# Mutations in a minibinder against a phosphoribosyltransferase

A tyrosine near the N-terminus of the target, a phosphoribosyltransferase, marks the site, alongside a later stretch rich in aromatic residues, glycines and glutamates. The minibinder has 94 residues and meets this surface with its third and fourth helices. All structures and effects described here are computed, and none has been confirmed by experiment.

Target sequence: MGYRSFTNRTEAGRLLAAKLFRYKDTDTVVLAIPRGGVPIGYEVAKALHLPLSIVLSKKIGHPGNKEYAIGSVSQDTVIMGNRSGVSDDYIEREIIRLREALSEKQQLYTGSVPFPEIEGRNVIIVDDGIATGNTVLVSIAMLRKKNPKKIIVATPVVPLDAVGRFTAEADEFVYLLAPGYFGAVGAFYEEFGQVEDREAIRLLRDANKSQ

Starting binder: SLAALFGAAGLSPEERFELFEKFLDAFEEFLDKNSRYFSPRVRKILRRHMKEAREEIEKKKAEGDDDFSSLFDNAQTLLAIAVLALLDYAAKHQ

Mutations are always in the binder. Each mutant is built on and compared with the reference, the best design so far.

## F72L + D88E

In helix 4, Phe72 has no persistent target contact, while Asp88 rests against the target's Gly2. The mutant scores far below the reference and cannot be placed reliably on the target. Either the smaller hydrophobic side chain or the longer acid could be responsible.

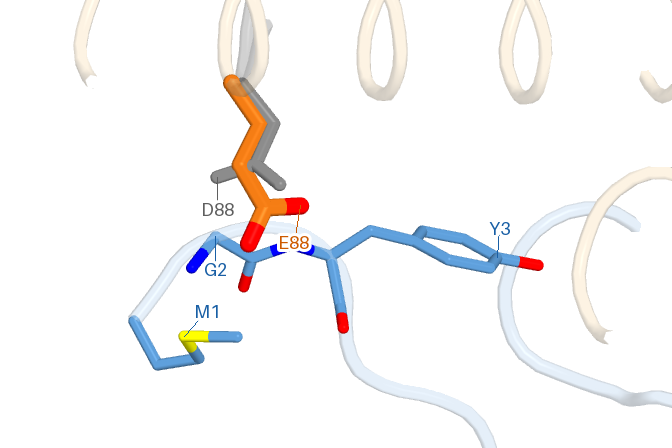
D88E near target Met1, Gly2 and Tyr3, overlaid on the reference pose, with the old side chain gray, the new one orange and target residues blue. Each close-up shows one of several predicted models, with close polar atoms joined by dashes; only those that persist from model to model count as bonds in the text.

## R48V + A80S

Arg48 in helix 3 lies along the target's Glu191 and forms a salt bridge with it, and Ala80 in helix 4 touches target Gly183. These mutations are expected to hurt badly, and the binding mode becomes uncertain. Valine cannot pair with an acid and serine adds polarity at a close contact, but their effects are not separated.

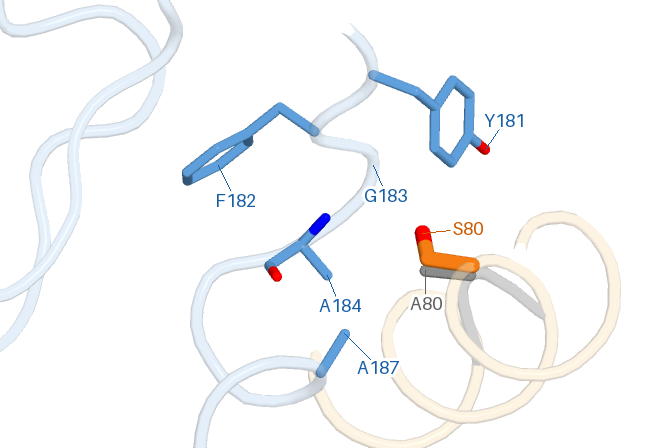
A80S near target Tyr181, Gly183 and Ala187, overlaid on the reference pose.

## D73E

Asp73 in helix 4 makes no lasting contact with the target. The mutant scores well below the reference, with no dependable placement. Glutamate keeps the charge and adds only a methylene, and the contacts do not explain the loss.

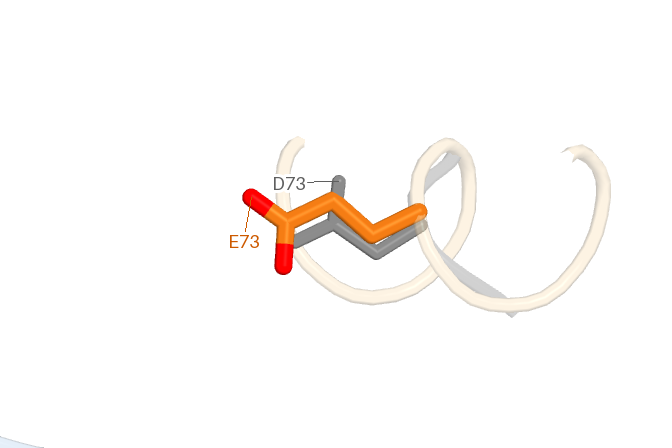
D73E overlaid on the reference pose, with no target residue close enough to draw.

## K44R + E58A

Neither Lys44 nor Glu58, both in helix 3, consistently touches the target. The pair is expected to help, and this mutant becomes the reference. The new residues also lack steady contacts. Removing an acid might suit this negatively charged site, but neither mutation can be credited alone.

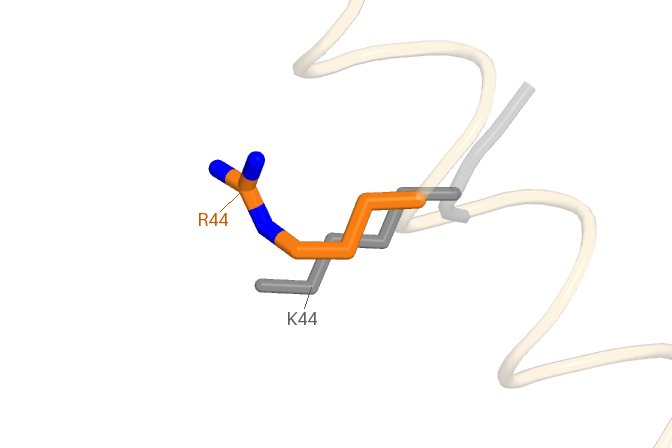
K44R, with no target residue close enough to draw.

## T77S

Thr77 in helix 4 sits against the target's Gly186. Serine scores above it and is carried forward. The contact persists without threonine's methyl group, which suggests that a small, unbranched side chain fits better against the target backbone here.

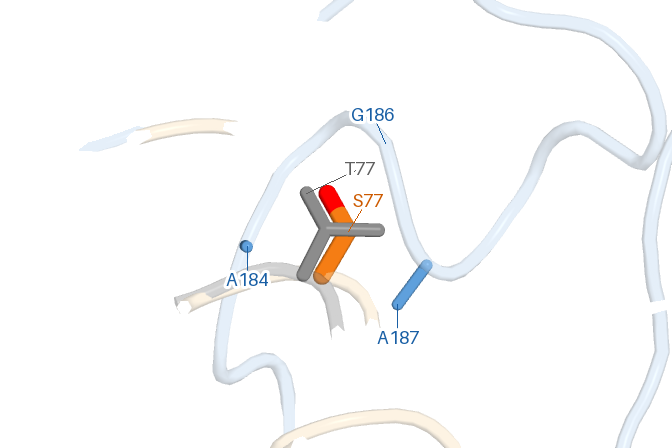
T77S beside target Ala184, Gly186 and Ala187.

## V42T + R48A

In helix 3, Val42 touches the target's Tyr3, and Arg48 pairs with target Glu191. The result scores far below the reference and yields no trustworthy complex. Alanine removes the charge needed for the salt bridge, while threonine brings a hydroxyl to a hydrophobic contact; both may contribute.

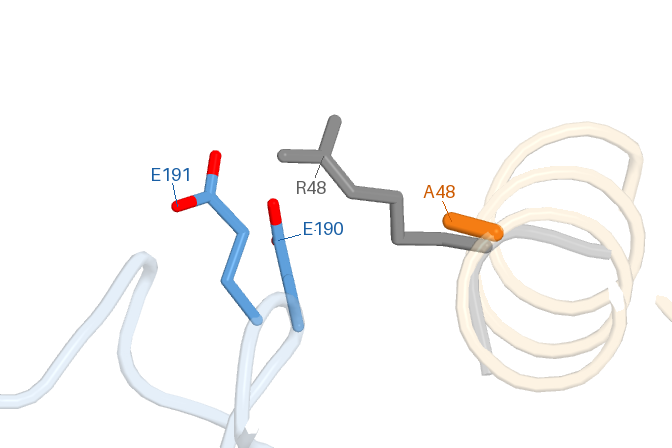
R48A near target Glu190 and Glu191, overlaid on the reference pose.

## R48H

Here only Arg48, the partner of target Glu191, changes. Histidine is expected to hurt severely, leaving the binder's position unresolved. Shorter and mostly neutral, it probably replaces neither the reach nor the charge of arginine.

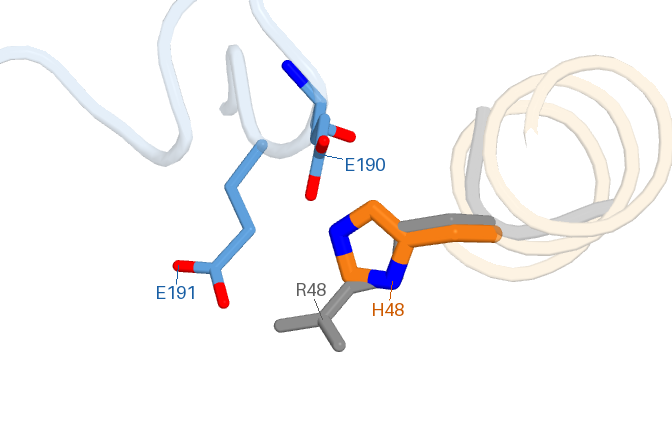
R48H near target Glu190 and Glu191, overlaid on the reference pose.

## R41K + V83N

Arg41 in helix 3 hydrogen-bonds to the target's Ser5 and Tyr3 backbone, while Val83 in helix 4 leans on target Tyr181. This mutant scores below the reference.

Lys41 trades those hydrogen bonds for a salt bridge to target Glu190, and Asn83 stays against Tyr181, adding a hydrogen bond. Binder Glu56 and Ser70 gain contacts with target Gln194, but binder Val42, Leu87 and Asp88 lose theirs with target Tyr3, Tyr181 and Gly2, respectively. The new polar interactions apparently fail to compensate for a looser hold around the N-terminus.

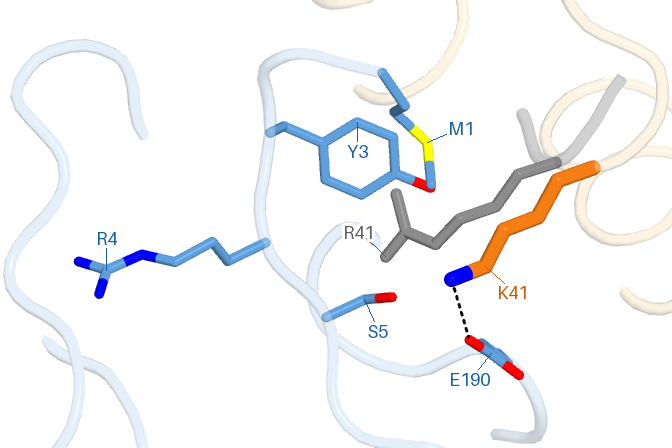
R41K with target Tyr3, Arg4, Ser5 and Glu190.

## R48N + I81K

Arg48 engages the target's Glu191, and Ile81 in helix 4 nestles against target Tyr3 and Ala187. Together the mutations are expected to hurt greatly.

Asn48 has no steady partner. Lys81 keeps Ala187 and hydrogen-bonds to the backbone there and at target Tyr189, but leaves Tyr3. Binder His49 gains a bond to the target's Glu190 backbone, while binder Arg41, Val42 and Glu52 lose contacts with target Ser5, Tyr3 and Phe192. Backbone bonds seem a poor exchange for the salt bridge and hydrophobic packing.

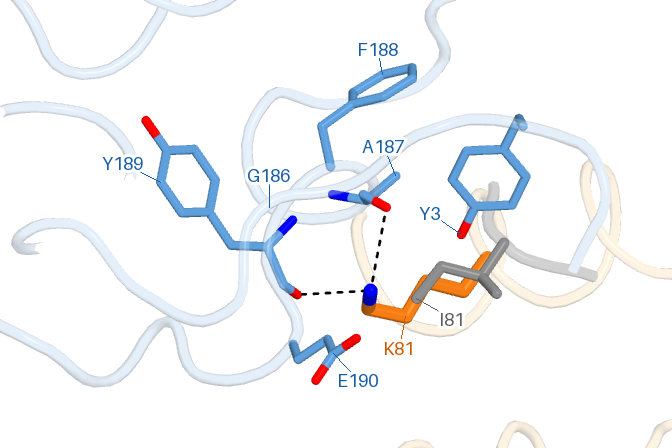
I81K among target Tyr3, Ala187, Tyr189 and Glu190.

## R41A + S77R

Arg41 bonds to the target's Tyr3 backbone and Ser5, and Ser77 adjoins target Gly186. The mutant scores far below the reference, without a credible docked arrangement. Alanine cannot make those side-chain hydrogen bonds, and arginine may be too large at position 77.

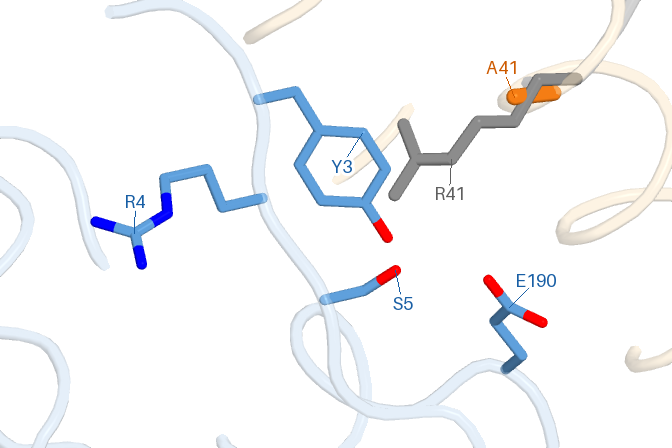
R41A near target Tyr3, Ser5 and Glu190, overlaid on the reference pose.

## S70P + S77V

In helix 4, Ser70 touches the target's Gln194 and Ser77 meets target Gly186. A large drop puts this mutant below the reference, and its placement is unreliable. Proline may distort the helix, while valine restores the branching that threonine had at position 77.

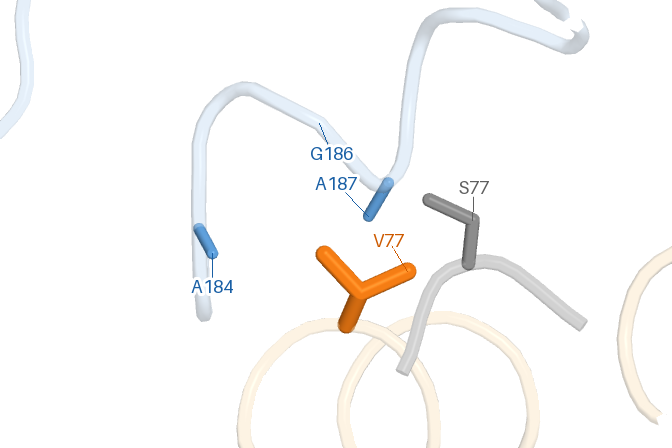
S77V beside target Ala184, Gly186 and Ala187.

## R48Y

The sole mutation falls on Arg48, which lies against target Glu191 and pairs with its charge. Tyrosine is expected to hurt substantially, and no clear binding mode emerges. It offers length and a hydroxyl but no positive charge, a likely shortcoming shared with the other replacements here.

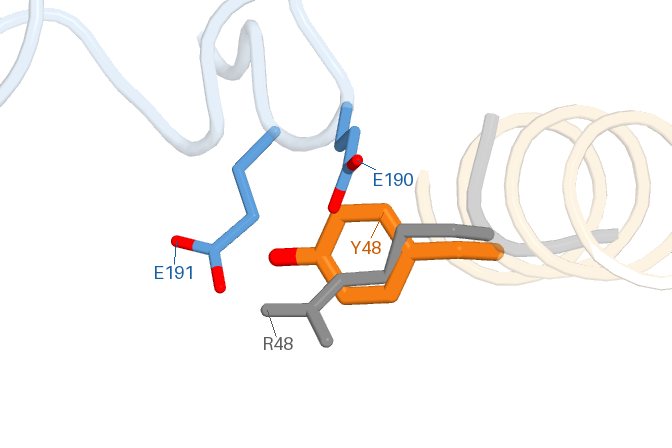
R48Y near target Glu190 and Glu191, overlaid on the reference pose.

## L84A

Leu84 in helix 4 fits among the target's Tyr3, Tyr181 and Phe188. Alanine scores below leucine. It retains only Tyr181, and binder Leu87 loses its own contact with that ring. The aromatic cluster probably needs a larger hydrophobic side chain to fill it.

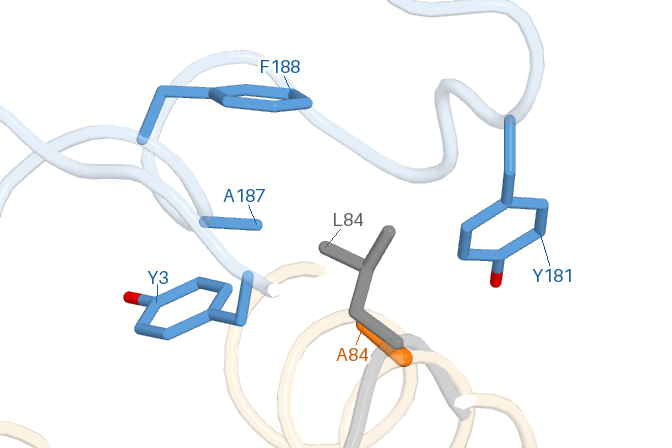
L84A among target Tyr3, Tyr181, Ala187 and Phe188.

## A53G + A85G

Ala53 in helix 3 and Ala85 in helix 4 have no regular target contacts. The double mutant scores above the reference and replaces it. Neither glycine gains a partner, but binder His49 now rests on target Gly186. Glycine usually destabilizes helices, so a subtle repacking is only a tentative explanation.

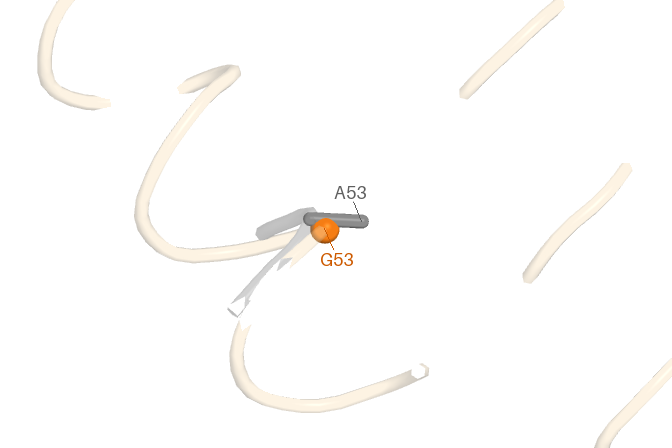
A53G with the old binder overlaid on the new pose and no target residue close enough to draw.

## S70D + D88E

Ser70 now just grazes the target's Gln194, while Asp88 touches target Tyr3 and hydrogen-bonds to its backbone. The mutant scores about level with the reference and is not kept.

Asp70 forms a salt bridge with target Arg35 and lies against Gln194, hydrogen-bonding to it. Glu88 keeps the backbone bond but loses the packing on Tyr3, so gains and losses may cancel. Tolerance of D88E here casts suspicion on F72L in the first mutant, although the backgrounds differ.

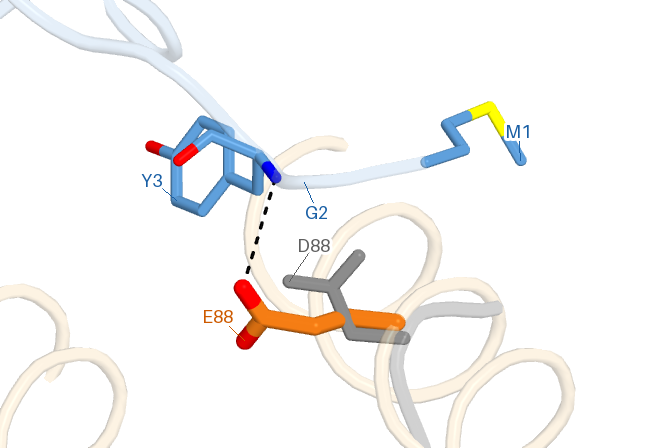
D88E beside target Met1, Gly2 and Tyr3.

## A80L

Ala80 sits against the target's Gly183. Leucine is expected to hurt considerably. It extends the contact to target Ala187 and Phe188, and binder Ser77 gains a hydrogen bond to the Ala187 backbone, but binder Val83 leaves target Tyr181. Despite the added contacts, the bulk probably keeps helix 4 from seating properly.

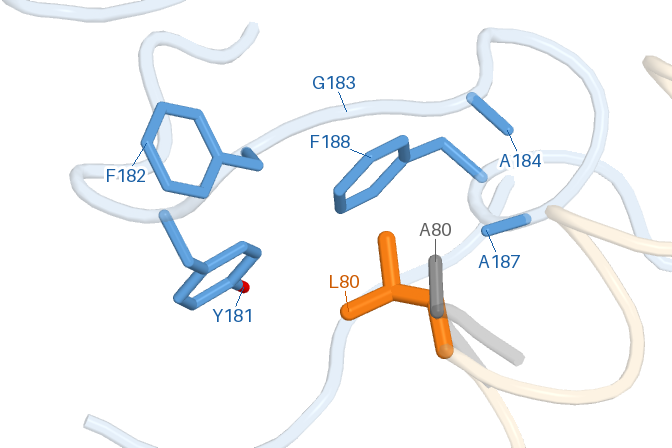
A80L among target Tyr181, Gly183, Ala187 and Phe188.

## A8V + K59E

Ala8 in helix 1 has no stable target contact, and Lys59 in helix 3 forms a salt bridge with target Glu196. The score is essentially unchanged, and the reference stays. Val8 gains no partner, while Glu59 brings a like charge near Glu196. That salt bridge appears dispensable, unless A8V masks a cost.

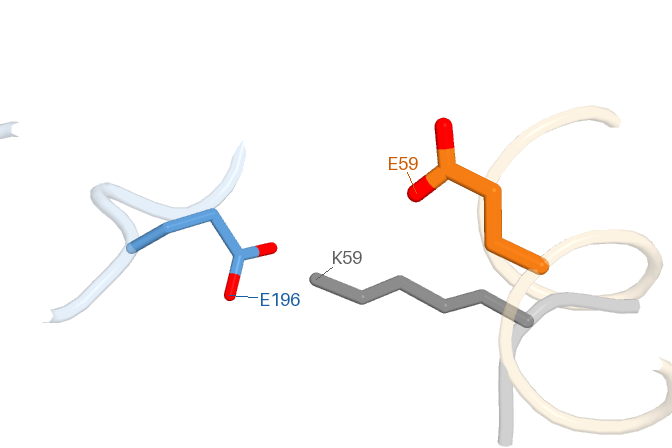
K59E beside target Glu196.

## The resulting design

The best design carries K44R + A53G + E58A + T77S + A85G. It scores far above the start, with a confidently predicted interface, although among the mutated positions only Ser77 steadily touches the target.

Final binder: SLAALFGAAGLSPEERFELFEKFLDAFEEFLDKNSRYFSPRVRRILRRHMKEGREEIAKKKAEGDDDFSSLFDNAQSLLAIAVLGLLDYAAKHQ

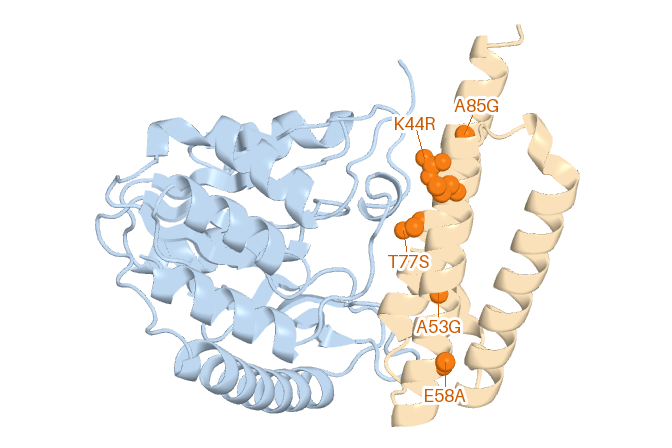
The final complex, with the target pale blue, the binder pale orange and side chains that differ from the start as orange spheres.

## What the target wants

The predictions favor a long, positive side chain at binder position 48, opposite target Glu191; every mutant lacking this arginine scores far lower. They also favor Leu84 within the target's Tyr3, Tyr181 and Phe188 cluster. Paired mutations give weaker support for keeping hydrophobic Val42, Ile81 and Val83 around it, and Arg41 for hydrogen bonding to the target's N-terminal segment.

Where helix 4 crosses target Gly183 and Gly186, small residues are preferred: alanine at position 80 and serine at 77. Bulk at either position and branching at 77 are best avoided. Positions 59, 70 and 88 look more tolerant, while Asp73 and perhaps Phe72 are worth retaining for reasons the contacts leave unclear. Added contacts alone do not ensure stronger predicted binding.